# A nanobody against a bacterial multi-ubiquitin domain-containing protein

Target, the multi-ubiquitin domain-containing protein: MKQHNDDKCKPNQNVKVLLNGDKVKIKSGTYIVSDLKASLGTPSDYELEIVKDGELIPLSDNDEITICGKEVFISHVKCGGSS

Starting nanobody, numbered sequentially along the chain: EVQLVESGGGLVQAGGSLRLSCAASGSTKNRIFTRWYRQAPGKQRELVASITLGYRTDYVDSVKGRFTISRDNAENTLYLQMNSLKPEDTAVYYCWDIDYKDFDLQYWGQGTQVTVSS

Computed backbone of the complex, before any changes:
Amino acid sequence: MKQHNDDKCKPNQNVKVLLNGDKVKIKSGTYIVSDLKASLGTPSDYELEIVKDGELIPLSDNDEITICGKEVFISHVKCGGSS
Amino acid sequence: EVQLVESGGGLVQAGGSLRLSCAASGSTKNRIFTRWYRQAPGKQRELVASITLGYRTDYVDSVKGRFTISRDNAENTLYLQMNSLKPEDTAVYYCWDIDYKDFDLQYWGQGTQVTVSS
């Protein structure tokens, strides 16, 4: 995505996303992924992936992501050893 | 619209095995979250197993080590291999899917009866 000029959606709106098949309400806006995990209610030591175009894309804790609603996430315990 | 059809249920003695199938038709190319549930008579429907697009699986504790969920994306089919069956596994088994684009749309199959005799 382009930098801060990604104006696809208005920030600070109540939106819905899926986490592991369950609906979660969160605020729209730009998140550091570690903060996004807290907002989704998934443990900080889980891996978080986003579904884009039928593919799973891992999200690193230090990445930024903009949430606009209807994003689909999968979280799971990490297997084997990177932090 | 998605239609889900379960098959493979039946009567089996304790210790036996069954393989359930759930065929999906319609606009199902983006089956991201798929699950098996079961409902015994007079009880609430309970989650048994789940599998994601990335093939991550999860199981209720009572079936871990005995049941294996899998998916075949080419055949658009979800499976549940059930081994070491016990009478308490007796239930109607349902597959479940959720629409990737419209989270209010959930799809259930008709169910397949599994009966485990002692």

Every structure and binding effect described here was predicted by computation, and none was measured.

## The CDR1 and CDR3 contacts

The first variant, p.Trp96Phe + p.Ile98Glu + p.Phe103Asn, was a poorer predicted binder than the starting nanobody, which served as the template. It could not be placed reliably on the target. Phe103 had covered target Leu18, Val72 and nearby lysines, and Ile98 had also touched target Leu18, so polar replacements probably stripped away hydrophobic contact.

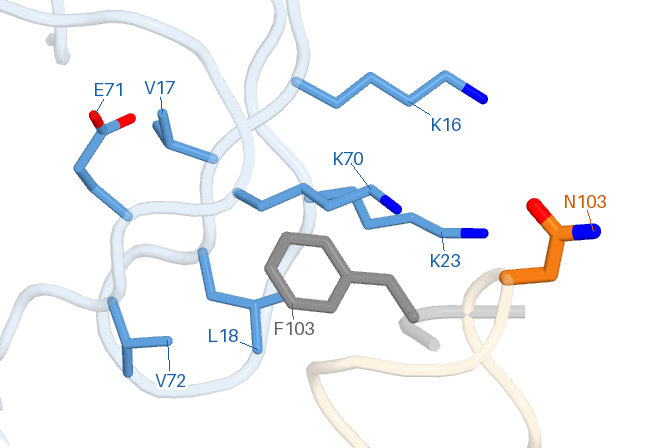
Close-up of p.Phe103Asn, overlaid on the template's pose near target Leu18, Lys23 and Val72, with the old side chain gray, the new one orange and target residues blue. Only one of the repeated predictions is pictured each time, with dashes for its possible hydrogen bonds; the discussion ignores those that don't recur across predictions.

For p.Asn30Trp + p.Phe103Tyr + p.Asp104Trp, the predicted effect was negative, and no convincing complex emerged. Tyrosine kept a ring at binder position 103, but tryptophan could not replace the salt bridge from Asp104 to target Lys23, one plausible cost among the changes.

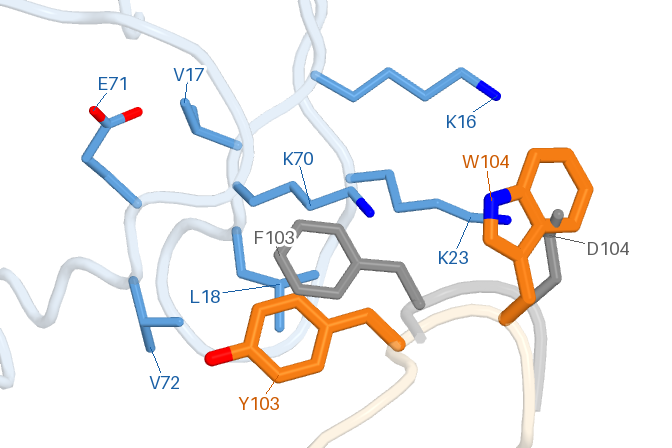
p.Phe103Tyr + p.Asp104Trp overlaid on the template's pose, near target Lys16, Leu18 and Lys23.

The combination p.Phe33Lys + p.Arg35Thr + p.Thr52Phe was predicted to impair binding, leaving the orientation uncertain. Phe33 had rested against target Leu18, Asn20, Gly21, Val72 and Ile74, a largely nonpolar surface ill suited to a charge. Arg35 had supplied a salt bridge to target Asp22 and a hydrogen bond to the target Asn20 backbone, both probably beyond threonine's reach.

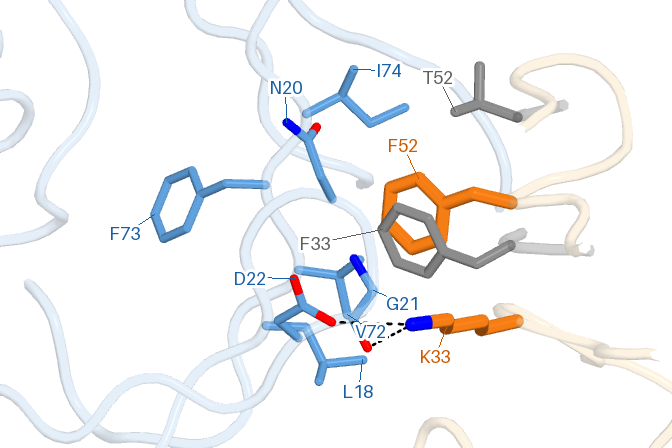
p.Phe33Lys + p.Thr52Phe beside target Leu18, Val72 and Ile74.

With p.Ile32Asp + p.Arg35Gly + p.Ile98Arg, the nanobody was a poorer predicted binder and had no dependable pose. Charges replaced isoleucines that had faced target Val51, Val72 and Leu18, while glycine removed the Arg35 side chain altogether. Any of these could have mattered.

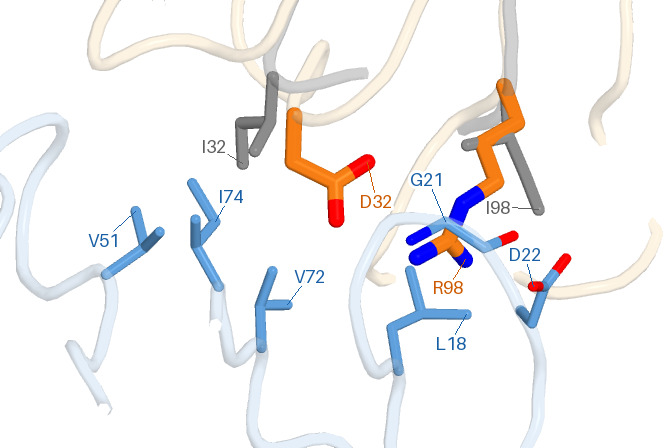
p.Ile32Asp + p.Ile98Arg overlaid on the template's pose, near target Leu18, Val51 and Val72.

The pair p.Asn30Lys + p.Asp104Met had a negative predicted effect, with no well-defined complex. Asn30 had only grazed target Gly54, so losing the Asp104 charge opposite target Lys23 seemed the likelier cause. The starting sequence remained the template.

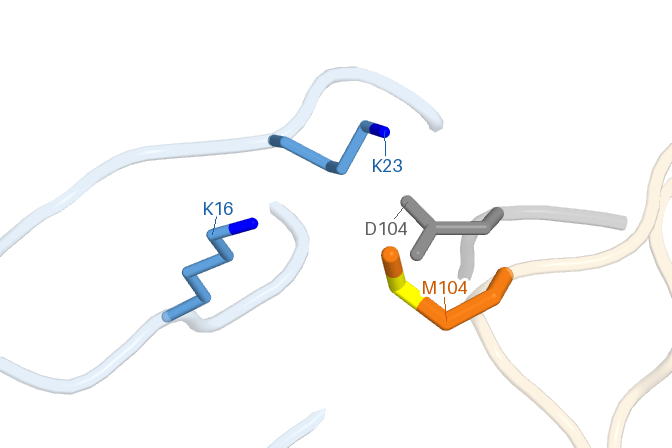
p.Asp104Met overlaid on the template's pose, near target Lys16 and Lys23.

## CDR2 and position 103

The variant p.Leu53Val + p.Arg56Ile was predicted to improve binding and became the template. Val53 kept leucine's contact with target Leu56. Ile56 still lay against target His76 but gave up arginine's hydrogen bond, and binder Ile32 lost touch with target Val72. These contacts did not explain the gain, although a compact hydrophobic side chain may cost less to immobilize than a flexible arginine.

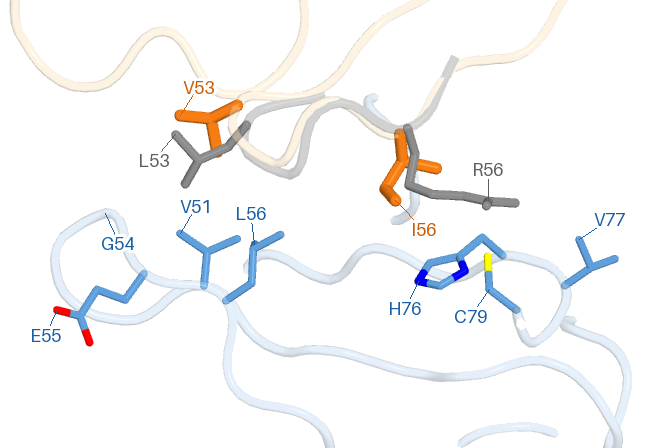
p.Leu53Val + p.Arg56Ile beside target Leu56 and His76.

The predicted effect of p.Phe33Gln + p.Phe103Trp was strongly negative, and the binding mode was unresolved. Glutamine put a polar amide where Phe33 had covered nonpolar target surface, while tryptophan enlarged the ring beside target Leu18 and Lys23. This variant alone could not separate the two.

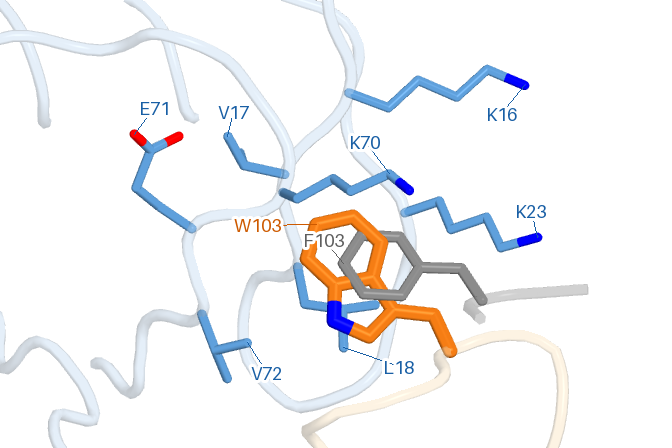
p.Phe103Trp near target Val17, Leu18, Lys23 and Lys70.

Next, p.Thr52Ser + p.Val53Leu + p.Phe103Trp gave a better predicted binder, and all three mutations entered the template. Trp103 held on to target Val17, Leu18, Lys23 and Lys70 and traded target Val72 for Lys16; a broad indole can lie well along the aliphatic stems of lysines. Ser52 drew back from target Ile74, which the restored Leu53 and binder Ile56 now reached. Tryptophan was evidently tolerated, pointing to Gln33 as the preceding variant's problem.

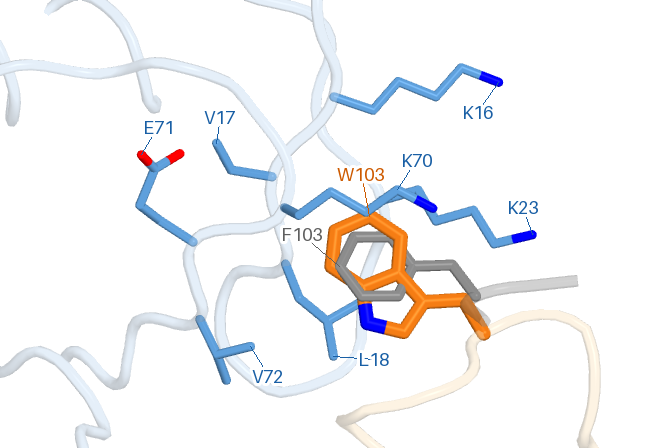
p.Phe103Trp among target Lys16, Val17, Leu18, Lys23 and Lys70.

## CDR1, CDR2 and position 100

The mutations p.Phe33Pro + p.Tyr100Leu were predicted to impair binding severely, and no trustworthy placement was found. Both removed rings, Tyr100 having touched target Val51 and Val72. Proline offered little of the Phe33 surface and may also have distorted the CDR1 backbone.

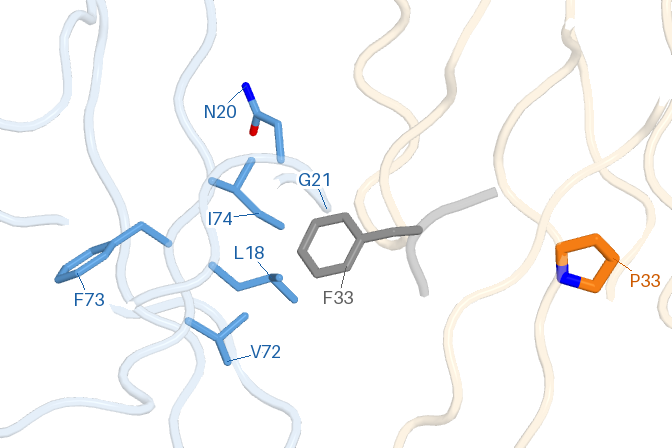
p.Phe33Pro overlaid on the template's pose, near target Leu18, Gly21 and Ile74.

A much poorer predicted binder came from p.Phe33Met + p.Arg35Lys + p.Ile98Leu, again without a settled pose. Each mutation preserved charge or hydrophobicity, so shape may have mattered. Methionine lacks a flat ring, and lysine lacks the branched guanidinium that probably let Arg35 engage both target Asp22 and the target Asn20 backbone.

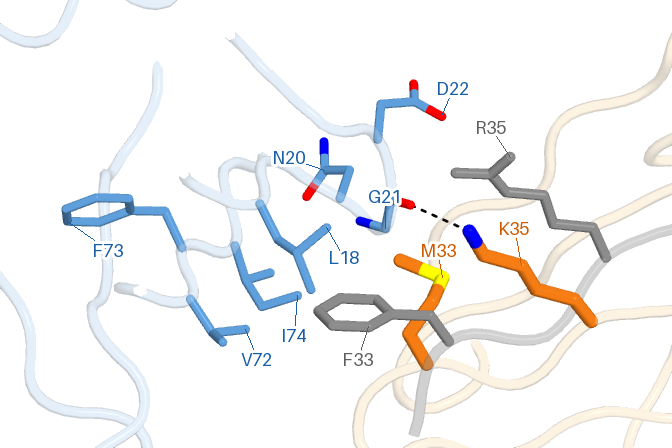
p.Phe33Met + p.Arg35Lys beside target Asn20, Gly21 and Asp22.

For p.Ile32Val + p.Leu53Phe + p.Tyr55Arg, the predicted effect was roughly neutral, and the template stayed. Val32 lost isoleucine's contact with target Val51, which Phe53 picked up while retaining target Leu56 and Ile74. Arg55 made a salt bridge to target Glu49, where tyrosine had merely brushed target Leu56. Gains and losses may have cancelled.

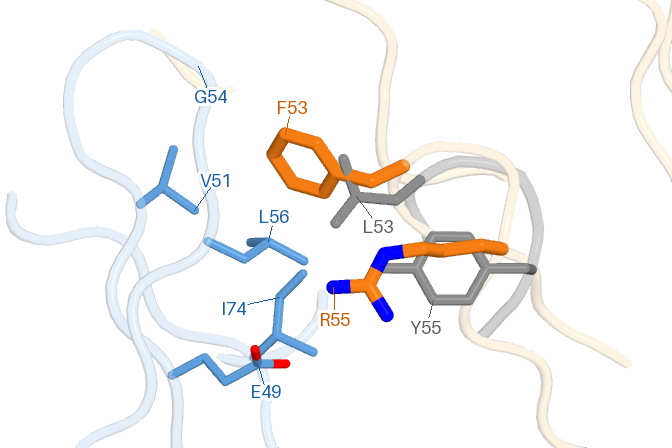
p.Leu53Phe + p.Tyr55Arg near target Glu49, Val51, Leu56 and Ile74.

The variant p.Phe33Met + p.Ile56Val + p.Tyr100Asp had a markedly negative predicted effect. Met33 kept target Asn20 and Gly21 but missed Leu18, Val72 and Ile74. Val56 retained only target His76, and Asp100 left target Val51 and scarcely reached Val72. Contacts gained by binder Ser52, Ile98 and Trp103 apparently could not offset this uncovering of hydrophobic surface.

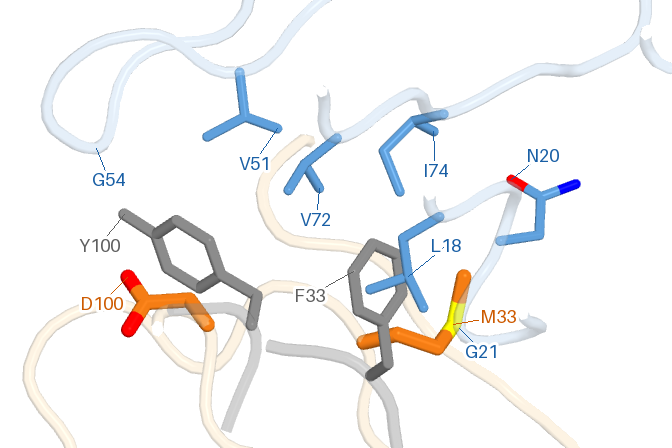
p.Phe33Met + p.Tyr100Asp facing target Leu18, Val51, Val72 and Ile74.

The set p.Ser52Asn + p.Leu53Ile + p.Tyr100Phe was predicted to impair binding. Asn52 moved against target Ile74, while Ile53 shifted from it toward target Gly54 and binder Ile56 lost it too. Phe100 kept target Val72 but not Val51. Exchanging aliphatic neighbors of target Ile74 for a polar amide may have been unfavorable, even though binder Ile32 regained target Val72.

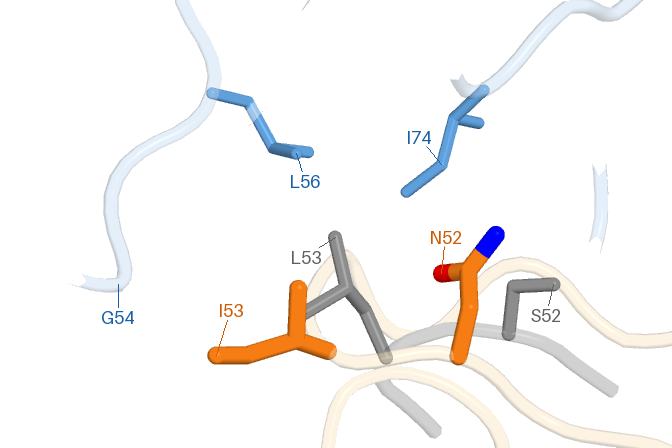
p.Ser52Asn + p.Leu53Ile near target Gly54, Leu56 and Ile74.

With p.Asp99Asn + p.Tyr100Met + p.Gln106Glu, the predicted effect was positive, and this variant became the template. Met100 kept target Val72 and exchanged target Val51 for Leu18, perhaps because its flexible chain could settle between them. Binder Trp103 gained a backbone hydrogen bond with target Lys23, and Leu53 extended to target Gly54 and Glu55. Neither Asn99 nor Glu106 made steady target contact, but indirect effects on CDR3 could not be excluded, so methionine could not take sole credit.

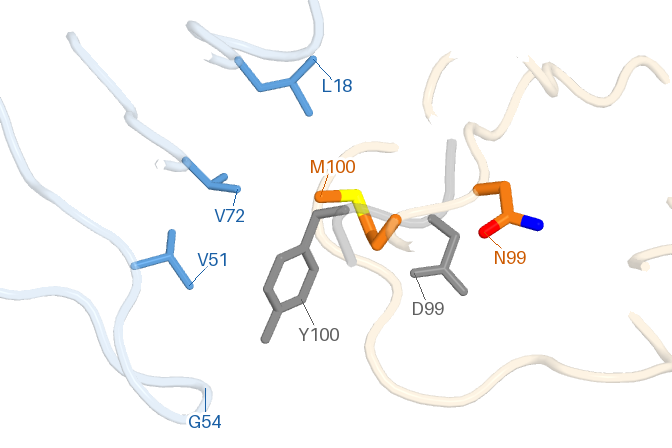
p.Asp99Asn + p.Tyr100Met near target Leu18, Val51 and Val72.

## Across the three loops

The variant p.Phe33Leu + p.Arg35Phe + p.Ser52Arg was a far poorer predicted binder, with no reliable arrangement on the target. It shrank the Phe33 surface, removed the charge opposite target Asp22 and put a long, charged side chain near target Ile74, all plausible liabilities.

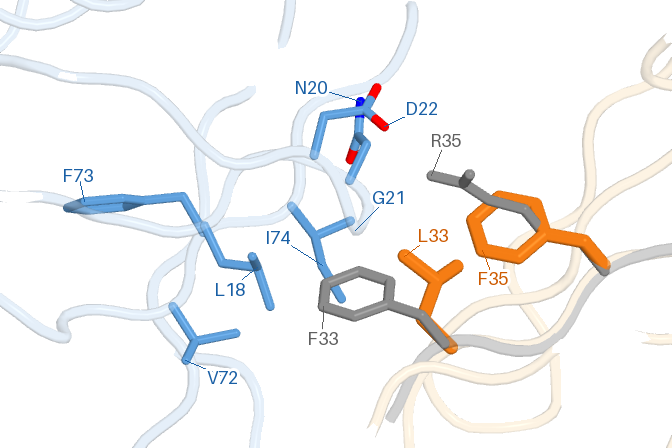
p.Phe33Leu + p.Arg35Phe overlaid on the template's pose, near target Leu18, Asn20 and Asp22.

The predicted effect of p.Lys29Phe + p.Ile32Val + p.Leu105Asn was negative. Val32 only skimmed target Val51, which isoleucine had contacted properly, and binder positions 29 and 105 had no steady target contact before or after. Since Val32 had also appeared in a neutral variant, the contacts did not fully explain this loss.

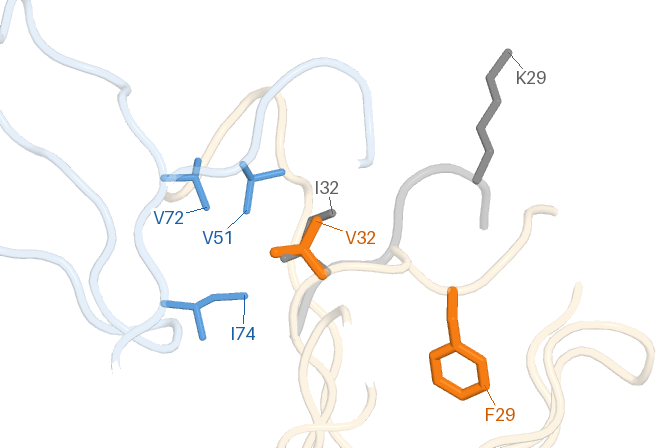
p.Lys29Phe + p.Ile32Val, with target Val51, Val72 and Ile74.

Together, p.Phe33Ile + p.Leu53Lys were predicted to impair binding greatly. Ile33 kept target Asn20, Gly21 and Ile74 but, like methionine earlier, missed Leu18 and Val72. Lys53 hydrogen-bonded to the target Gly54 backbone while abandoning target Val51, Glu55 and Leu56, and the Asp104 salt bridge to target Lys23 disappeared. The new hydrogen bond and added contacts from binder Ile32 and Arg35 seemed poor compensation.

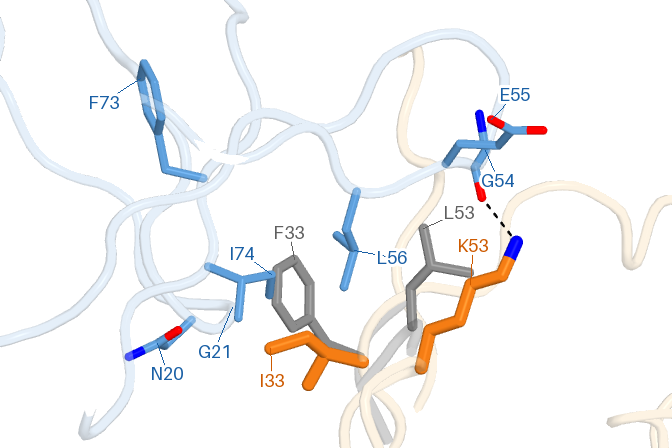
p.Phe33Ile + p.Leu53Lys beside target Gly21, Gly54, Leu56 and Ile74.

For p.Leu53Asn + p.Gly54Lys + p.Trp103Tyr, the predicted effect was strongly negative and the complex ill-defined. Asparagine removed a hydrophobic partner of target Val51 and Leu56, lysine added bulk at binder position 54, and tyrosine offered less surface to the target lysines than Trp103 had. Their shares could not be separated.

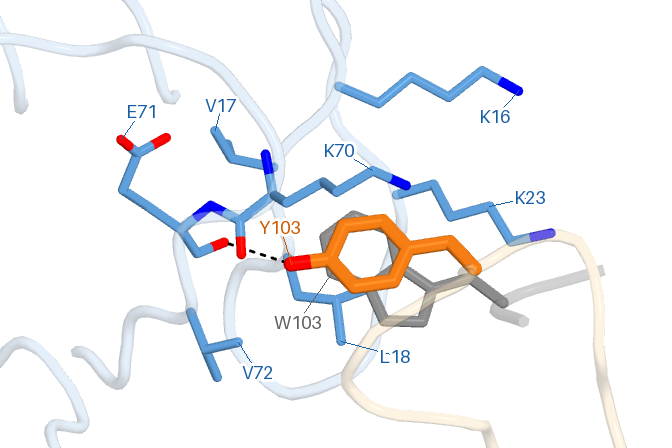
p.Trp103Tyr near target Lys16, Leu18, Lys23 and Lys70.

The variant p.Ile56Ser + p.Trp96Gln + p.Asp104Glu was a much poorer predicted binder and could not be positioned with confidence. Serine was probably too small to cover target Ile74 and His76. Glutamate kept the charge opposite target Lys23 but changed its reach, while Trp96, though hardly touching the target, may have supported the surrounding loops.

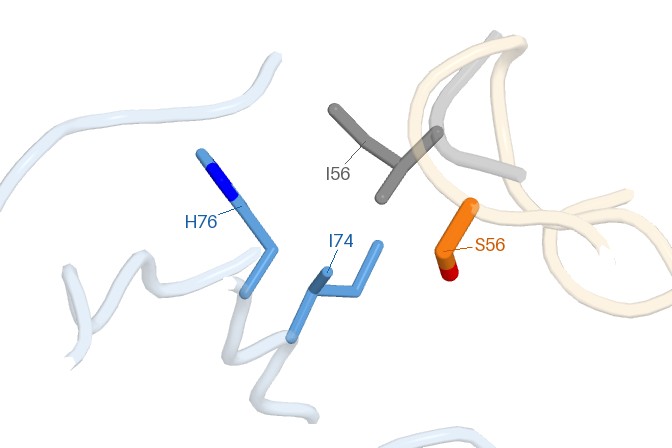
p.Ile56Ser beside target Ile74 and His76.

## The interface as a whole

The best design carried p.Thr52Ser + p.Arg56Ile + p.Asp99Asn + p.Tyr100Met + p.Phe103Trp + p.Gln106Glu. It was a far better predicted binder than the starting nanobody, although its modelled interface was only moderately confident.

Final nanobody: EVQLVESGGGLVQAGGSLRLSCAASGSTKNRIFTRWYRQAPGKQRELVASISLGYITDYVDSVKGRFTISRDNAENTLYLQMNSLKPEDTAVYYCWDINMKDWDLEYWGQGTQVTVSS

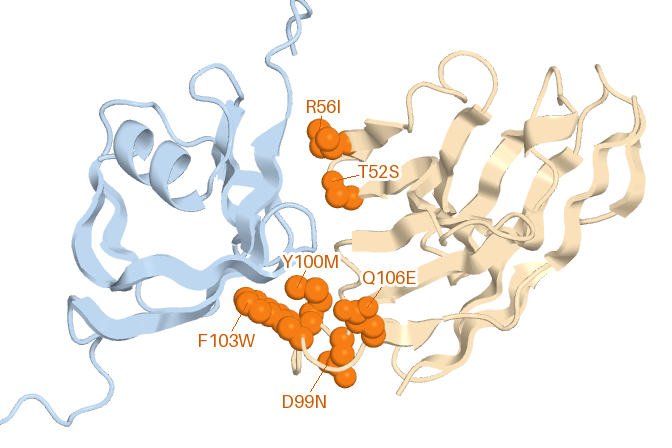
The whole final complex, with the target pale blue, the binder pale orange and side chains that differ from the start as orange spheres.

The predictions favored hydrophobic coverage of the target's strands, flanked by salt bridges. On the binder, that meant the Phe33 ring over target Leu18, Val72 and Ile74, and a large aromatic, Trp103, along target Lys16, Lys23 and Lys70. Around them, Ile32 and Leu53 met target Val51, Leu53 also covered target Leu56, Ile56 lay on target Ile74 and His76, and Met100 spanned target Leu18 and Val72. Binder Arg35 paired with target Asp22, and binder Asp104 with target Lys23.

Every variant that replaced Phe33, Arg35 or Asp104 was a poorer predicted binder, even with similar side chains, though each carried other mutations too. The predictions therefore favored keeping those three, keeping binder positions 32, 53, 56, 100 and 103 largely nonpolar, and avoiding charges or small polar side chains over the target's hydrophobic surface.